Biochemist: How does a binder grip a largely greasy surface of helices and strands that is interrupted by charges? That is the problem at this site on the ribosomal silencing factor RsfS from Eubacteriales.

The target: MDSKTMAMAAAKALYDRKGEHVDVIHVADMTIIADYMVLASGNSPIQVRALCDDLQEKMAEQGVDCIRLEGYASGRWIVCDYGDLLVHIFHKEEREFYNLERLWSDGGNVERYEG

The starting nanobody, numbered sequentially along its chain: EVQLVESGGGLVQTGGSLRLSCTASGSISSFDAMGWYRQVPGTQYELVAGINFVGSTYYEDSVKGRFTISRDNAKNTLYLQMNSLKPEDTGMYYCAGFSLREIKFSWGQGTQVTVSS

A model of the two together, with the target as the first chain:
């Protein structure tokens, strides 16, 4: 599965599980470690972990396994590493604090997933 | 472990300039991006300026045209040139480095900028 297709599958899984502000960022021109990032927010550590669990289940149904998972226990910032795709699931407070999408935005490479 | 140390803050009058420096200790640069955050008293932290691995920059709207982020790879140092300073720029300024895949996030201890009217 190519990196864009993976990114959209991840965005859909997070959106369908009621993740908030699901953004897809094309970062291939800005880093060598990934082609896409997908960001989503949850309102509590429990919801953030549930978003991560559902994401992994939906991706695995399409034959894509998470290579590495970081930050799961805290439920405040989880990174799901799919190689050419990095998925960031934040508690909403951490997302506002880090403002991560601004560091990787060039004004045209961010798309809000809306269904 | 990489440590970040800020310097260059101080008291300056409106319209003045300051240059902030952030020197990384340790040897291995693994940051995918670096940035300057500030905390204005009574507010949340905000990303003021950032620079990623390939040199693309970001600036918060209120500082565009006045602030310039740059880095010197030979000196392992990140800079923030702050011109035409205003009282609303008053705050604690922090240098930060990010390694996205490992959720590696390094902060400096901050340097105070105070702009008097």
């Amino acid at each position: 599965m190519d990196s864009k297709t993976m990114a959209m599958a991840a965005a859909k899984a997070l959106y369908d599980r009621k993740g908030e502000h699901v953004d897809v960022i094309h970062v291939a021109d800005m880093t060598i470690i990934a082609d896409y990032m997908v960001l989503a927010s949850g309102n509590s550590p429990i919801q953030v972990r549930a978003l991560c669990d559902d994401l992994q289940e939906k991706m695995a149904e399409q034959g894509v396994d998470c290579i590495r998972l970081e930050g799961y226990a805290s439920g405040r910032w989880i990174v799901c590493d799919y190689g050419d795709l990095l998925v960031h699931i934040f508690h909403k407070e951490e997302r506002e604090f880090y403002n991560l999408e601004r560091l990787w935005s060039d004004g045209g490479n961010v798309e809000r997933y809306e269904g | 472990e990489v440590q970040l140390v800020e310097s260059g803050g101080g008291l300056v009058q409106t319209g003045g300039s300051l240059r902030l420096s952030c020197t990384a200790s340790g040897s291995i640069s693994s940051f995918d991006a670096m940035g300057w955050y500030r905390q204005v008293p009574g507010t949340q932290y905000e990303l003021v300026a950032g620079i990623n691995f390939v040199g693309s920059t970001y600036y918060e709207d209120s500082v565009k045209g006045r602030f310039t982020i740059s880095r010197d790879n030979a000196k392992n140092t990140l800079y923030l040139q702050m011109n035409s300073l205003k009282p609303e720029d008053t705050g604690m300024y922090y240098c930060a480095g990010f390694s996205l895949r490992e959720i590696k996030f390094s902060w400096g201890q901050g340097t105070q900028v105070t702009v008097s009217s």

Structural biologist: Burying nonpolar groups pays, while buried charges need partners. Every structure and outcome here is computed, not measured. Each variant is compared with the baseline, the best design so far.

Biochemist: Could S56Y/K104L give the binder a tighter hold?

Structural biologist: Yes, a tighter predicted hold, so this becomes the baseline. In CDR2, Ser56 has no lasting contact, whereas tyrosine reaches target Met30, Leu103 and Asp106 and hydrogen-bonds to the Ser105 backbone. Binder position 104 makes no steady contact either way, so the ring is the likelier contributor.

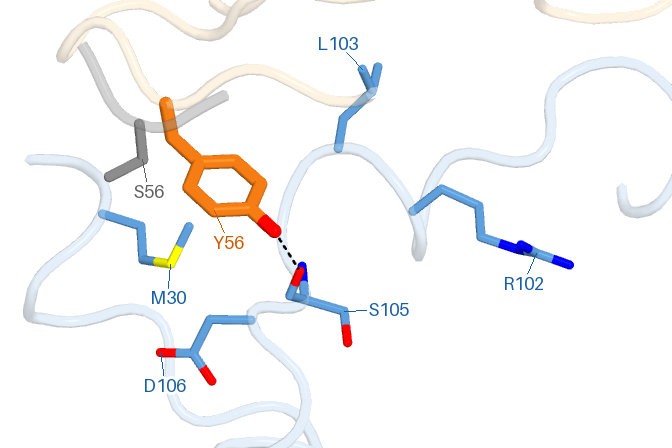
S56Y near target Met30, Leu103, Ser105 and Asp106, with the old side chain gray, the new orange and target residues blue. Throughout, dashed lines are the polar contacts of just the one model drawn; the text counts only contacts that most of the models share.

Biochemist: Any binding penalty from A33S/Y58R?

Structural biologist: Yes, a large predicted penalty, with no reliable placement of the binder. In the baseline, CDR1's Ala33 grazes target Leu103 and Trp104, and CDR2's Tyr58 lies against target Arg102. An arginine facing an arginine might be repelled.

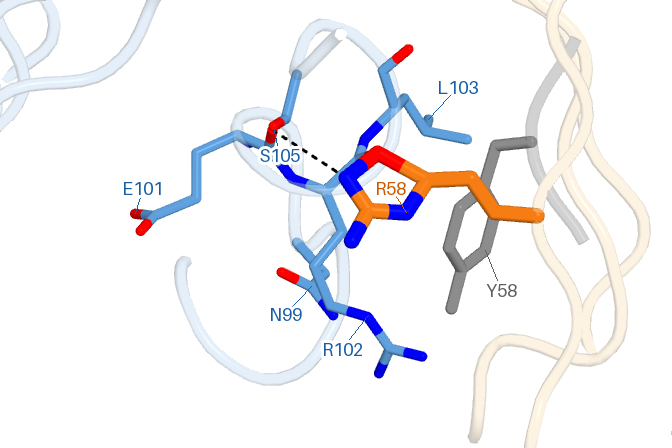
Y58R near target Arg102 and Leu103.

Biochemist: Does D32S/Y56S tend to improve or spoil binding?

Structural biologist: It tends to spoil it in the model. In CDR1, Asp32 contacts target Ile33 and Trp104, but serine keeps only Trp104. Ser56 merely brushes target Met30, giving up the tyrosine's packing and hydrogen bond. Either loss could matter.

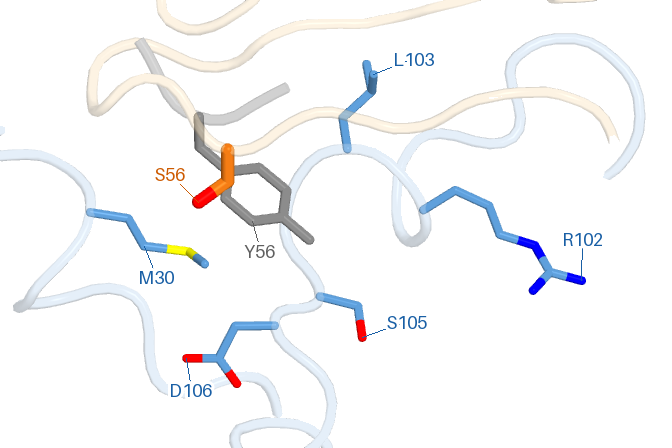
Y56S near target Met30, Leu103 and Asp106.

Biochemist: Is the effect of D32V/A33I on affinity positive, negative or null?

Structural biologist: Negative, as computed. Ile33 packs more fully than alanine on target Leu103 and Trp104, but Val32 loses Trp104. Binder Asn52 and Phe98 also lose contact with that helix, so the branched side chains may crowd their neighbours.

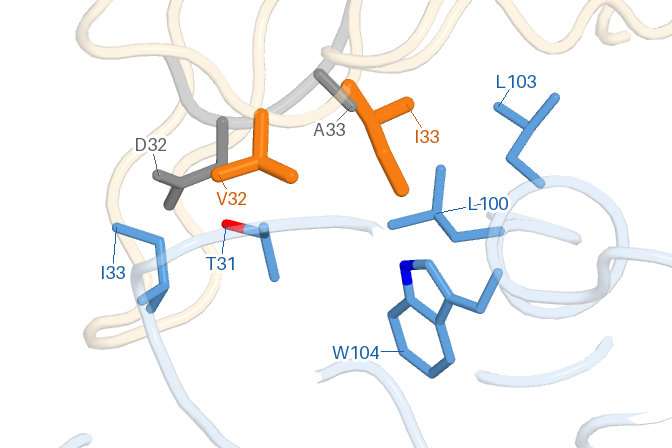
D32V/A33I near target Ile33, Leu103 and Trp104.

Biochemist: Could F53S/F98M tighten the hold?

Structural biologist: Yes, it is predicted to, and both substitutions carry forward. In CDR3, Met98 keeps phenylalanine's contacts with target Leu100 and Leu103 and adds Trp104, perhaps through flexibility. Ser53 skims target Met30 and Thr31, where Phe53 has no steady partner. Framework Tyr37 also shifts its hydrogen bond from the backbone of target Tyr98 to Phe97. Credit cannot be divided.

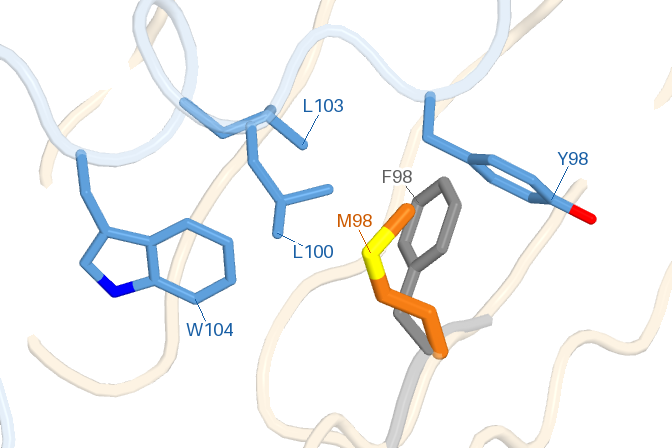
F98M near target Leu100, Leu103 and Trp104.

Biochemist: Any penalty from D32A/V54P/E102N?

Structural biologist: None predicted, and no bonus either, so the baseline stays. In CDR2, Pro54 adds target Trp104 to valine's Met30 contact. However, Ala32 only grazes target Ile33 and Trp104, and CDR3's Asn102 gives up glutamate's salt bridge to target Arg68. Gains and losses may cancel.

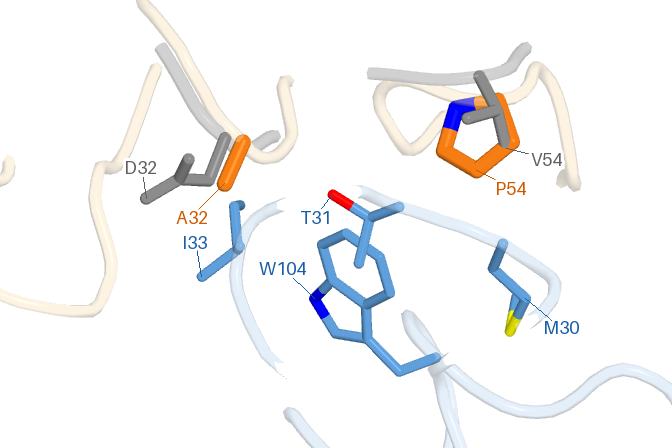
D32A/V54P near target Met30, Ile33 and Trp104.

Biochemist: Does E102T/I103L improve or spoil binding?

Structural biologist: It is expected to spoil it. Neutral Thr102 cannot keep the salt bridge to target Arg68. Binder Ile103 rests on target Glu70, Trp77, Ile78 and Val79, and leucine, branching farther from the backbone, loses Ile78. Hydrogen bonds from binder Tyr37 and Asn52 also disappear.

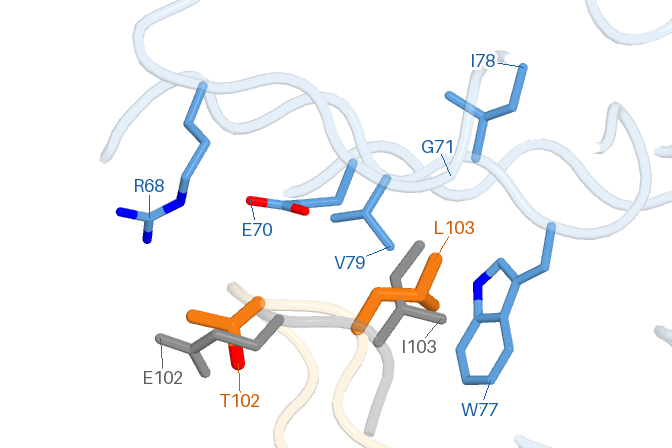
E102T/I103L near target Arg68, Trp77 and Ile78.

Biochemist: Is D32A alone positive, negative or null?

Structural biologist: Negative for predicted affinity. Alanine keeps target Trp104 but loses Ile33, suggesting that aspartate's extra reach is useful in this baseline.

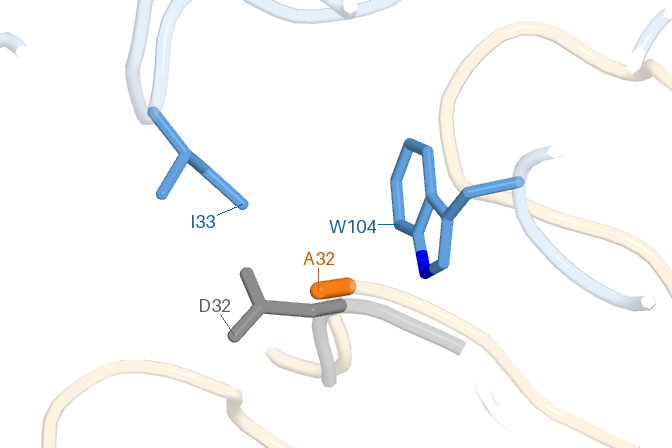
D32A near target Ile33 and Trp104.

Biochemist: Could V54P alone give a tighter hold?

Structural biologist: Yes, a tighter modelled hold, and it joins the baseline. Valine contacts only target Met30, while proline covers Met30, Thr31 and Trp104, although binder Asp32 and Ala33 lose their packing on that tryptophan. Proline may also steady the loop. Its benefit is apparently masked in the earlier triple variant.

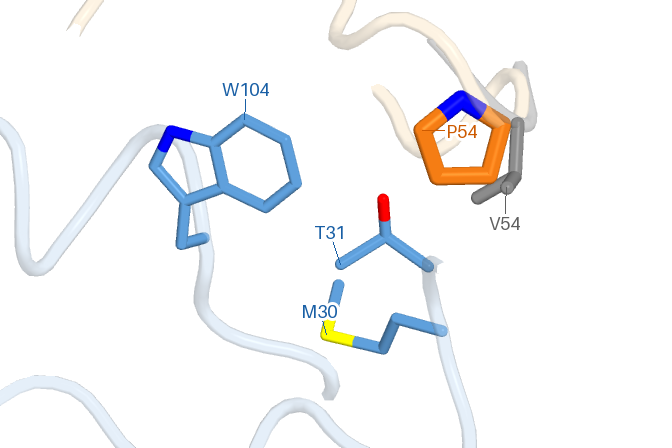
V54P near target Met30, Thr31 and Trp104.

Biochemist: Any penalty from D32A/A33S/S99G?

Structural biologist: None; it's a predicted bonus, and all three are kept. Ala32 and Ser33 touch the target only lightly, and Gly99 grazes target Trp77 where serine has no steady contact. Binder Leu100 trades target Trp77 and His88 for Ile33 and Leu86, and binder Ile103 gains a backbone hydrogen bond with target Glu70. Smaller residues may let CDR3 resettle. Evidently the cost of D32A depends on its surroundings.

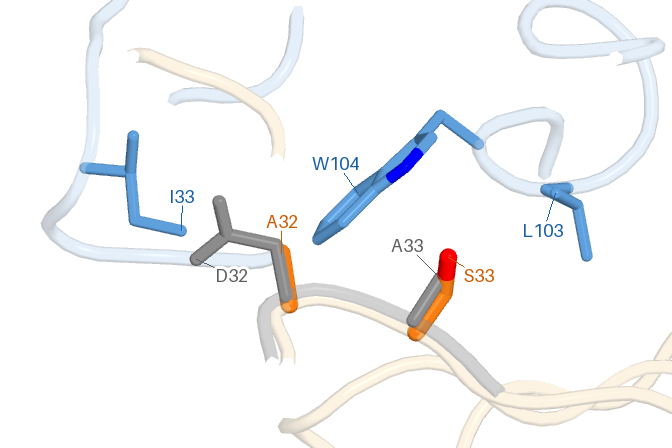
D32A/A33S near target Ile33, Leu103 and Trp104.

Biochemist: Does Y58W/L100F help or harm binding?

Structural biologist: It harms it, by prediction. Trp58 lies on target Arg102 as tyrosine does. Binder Leu100 nestles among target Ile33, Met37, Leu86, Leu100 and Trp104; phenylalanine loses target Leu100 while gaining a backbone hydrogen bond with His88. A flat ring may fit less well, but neither substitution is isolated.

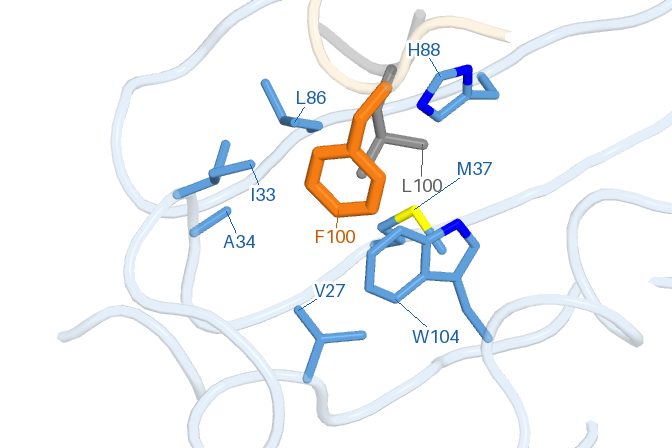
L100F near target Met37, Leu86, His88 and Trp104.

Biochemist: Is M98Y positive, negative or null?

Structural biologist: Negative in the model. Met98 now contacts just target Leu103. Tyrosine adds target Trp77, Tyr98 and Leu100, with a hydrogen bond to that Tyr98's backbone, while binder Tyr56 loses target Asp106. The contacts don't readily explain the decline; more contact need not mean a better fit.

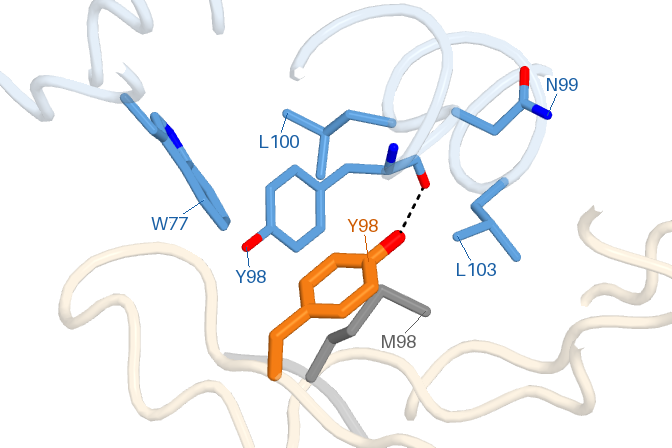
M98Y near target Trp77, Tyr98, Leu100 and Leu103.

Biochemist: Could Y58N/R101W/I103L strengthen the grip?

Structural biologist: No, the predicted grip is far looser, with no dependable binding arrangement. In the baseline, CDR3's Arg101 forms a salt bridge with target Asp81, packs against Leu86 and hydrogen-bonds to the backbones of Ile33 and Gly83. Tryptophan cannot supply that charge, though the other substitutions may contribute.

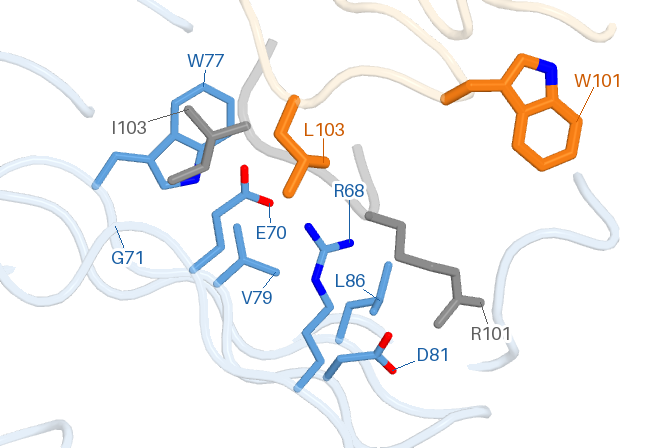
R101W/I103L laid onto the baseline's pose, near target Trp77, Asp81 and Leu86.

Biochemist: Any penalty from G50F/N52L/L100Y?

Structural biologist: Yes, a large computed penalty, and the binder's position becomes uncertain. In the baseline's CDR2, Gly50 sits close to target Leu103, and Asn52 hydrogen-bonds to that residue's backbone. Phenylalanine may not fit, leucine's side chain cannot make that bond, and Tyr100 would bring a hydroxyl into a greasy pocket. Any could be responsible.

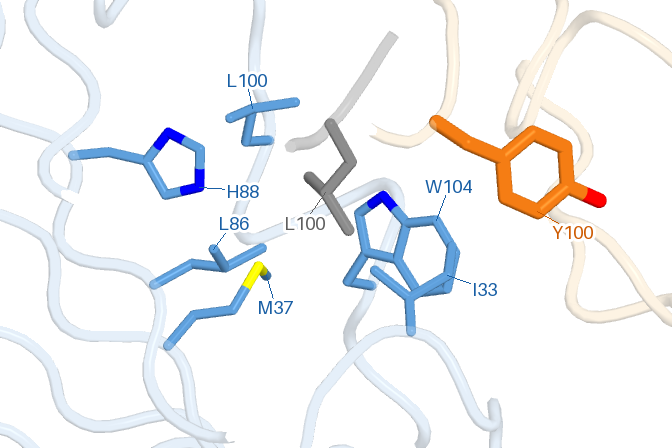
L100Y laid onto the baseline's pose, near target Ile33, Met37 and Leu86.

Biochemist: Does Y58I/I103L tend to improve or spoil binding?

Structural biologist: It spoils predicted binding badly. Ile58 keeps target Arg102 and adds Leu103. Binder Leu103 retains isoleucine's packing but loses the backbone hydrogen bond with target Glu70, and binder Leu100 slips off target Leu86. These modest changes don't fully explain so large a drop.

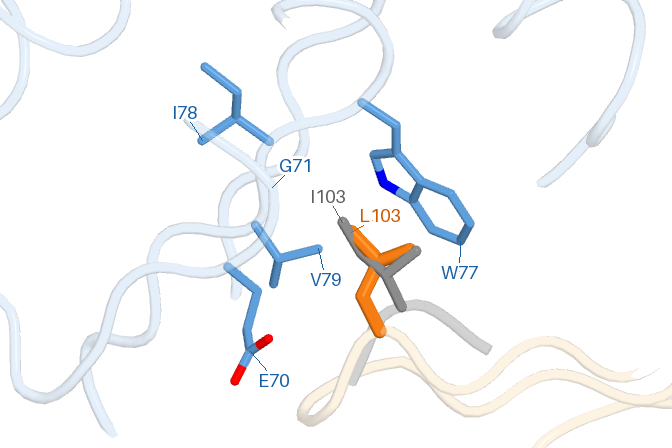
I103L near target Glu70, Trp77 and Val79.

Biochemist: Is A32L/R101I positive, negative or null?

Structural biologist: Strongly negative as modelled, leaving no trustworthy complex. Leu32 adds bulk where alanine grazes target Ile33 and Trp104, and Ile101 has neither the charge nor the side-chain donors that arginine offers target Asp81 and the nearby backbone.

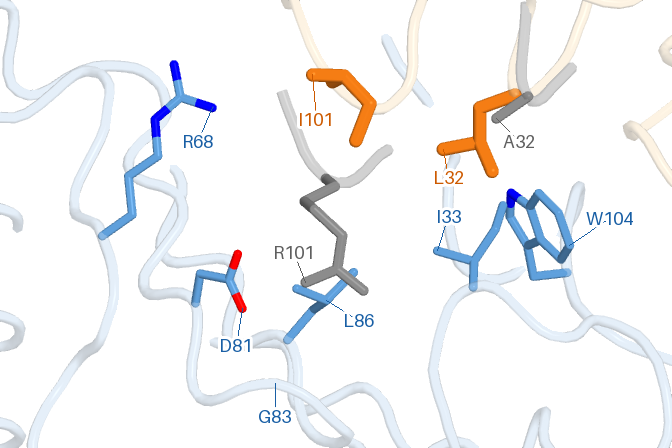
A32L/R101I laid onto the baseline's pose, near target Ile33, Asp81 and Trp104.

Biochemist: Could R101H give a tighter hold?

Structural biologist: No, a far looser predicted hold, again without a reliable placement. Changing this position alone is enough. Histidine is shorter and mostly neutral, so it probably cannot pair with target Asp81 while reaching the Ile33 and Gly83 backbones.

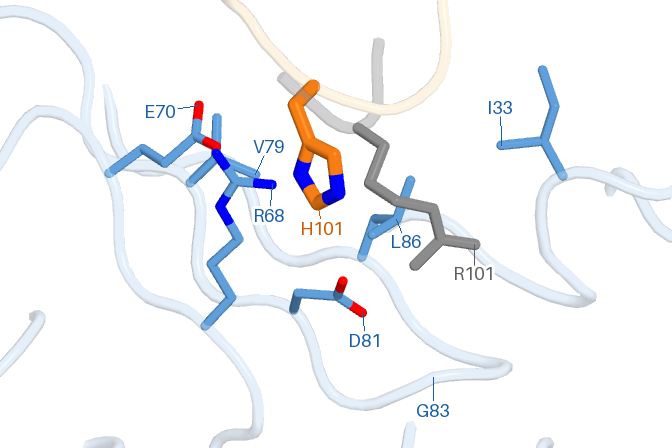
R101H near target Ile33, Asp81 and Gly83.

Biochemist: Any penalty from Y56S alone?

Structural biologist: Yes, a predicted penalty. Tyrosine spans target Met30 and Asp106, whereas serine scarcely reaches Met30. This supports crediting the ring for the first variant's gain.

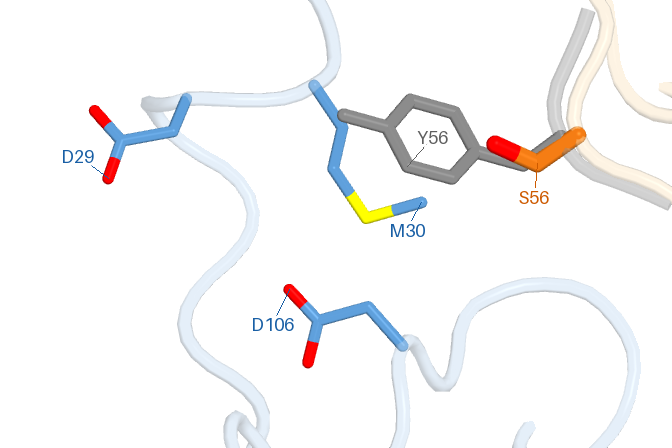
Y56S near target Met30 and Asp106.

Biochemist: Which design comes out best overall?

Structural biologist: The one carrying D32A/A33S/F53S/V54P/S56Y/F98M/S99G/K104L. Its interface is confidently modelled, and its predicted binding is far better than the starting design's.

Its sequence: EVQLVESGGGLVQTGGSLRLSCTASGSISSFASMGWYRQVPGTQYELVAGINSPGYTYYEDSVKGRFTISRDNAKNTLYLQMNSLKPEDTGMYYCAGMGLREILFSWGQGTQVTVSS

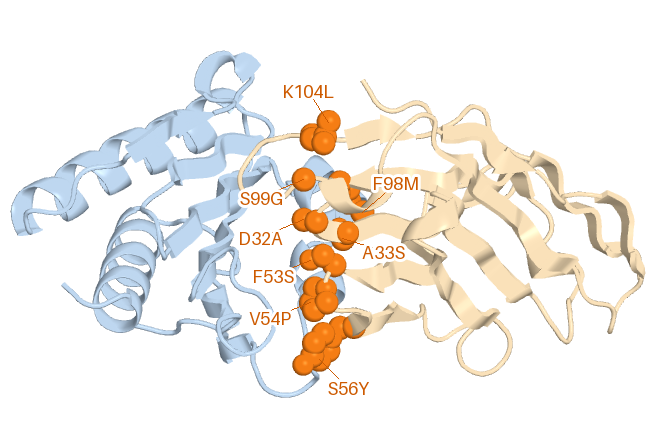
The final complex, with the target pale blue, the binder pale orange and side chains that differ from the start as orange spheres.

Biochemist: So what does this target want from a binder?

Structural biologist: The predictions favor a long, positive hydrogen-bond donor, Arg101, at target Asp81, surrounded by aliphatic CDR3 residues: Leu100 in the pocket by target Met37 and Trp104, Ile103 on target Trp77 and Val79, and Met98 on target Leu103.

In CDR2 they favor compact Pro54 and aromatic Tyr56 around target Met30, with Asn52 bonding to the target backbone and Tyr58 against target Arg102. Binder Tyr37, Tyr45, Phe105 and Trp107 enclose target Phe97, though no variant tests them. Small residues at binder positions 32, 33 and 99 work as a set.

They argue against replacing Arg101, shrinking Tyr56 to serine or putting tyrosine at 98. Bulk at binder positions 32 and 33, rings at 100, leucine at 103 and replacements for Tyr58 also look best avoided, though that evidence comes only from combined substitutions.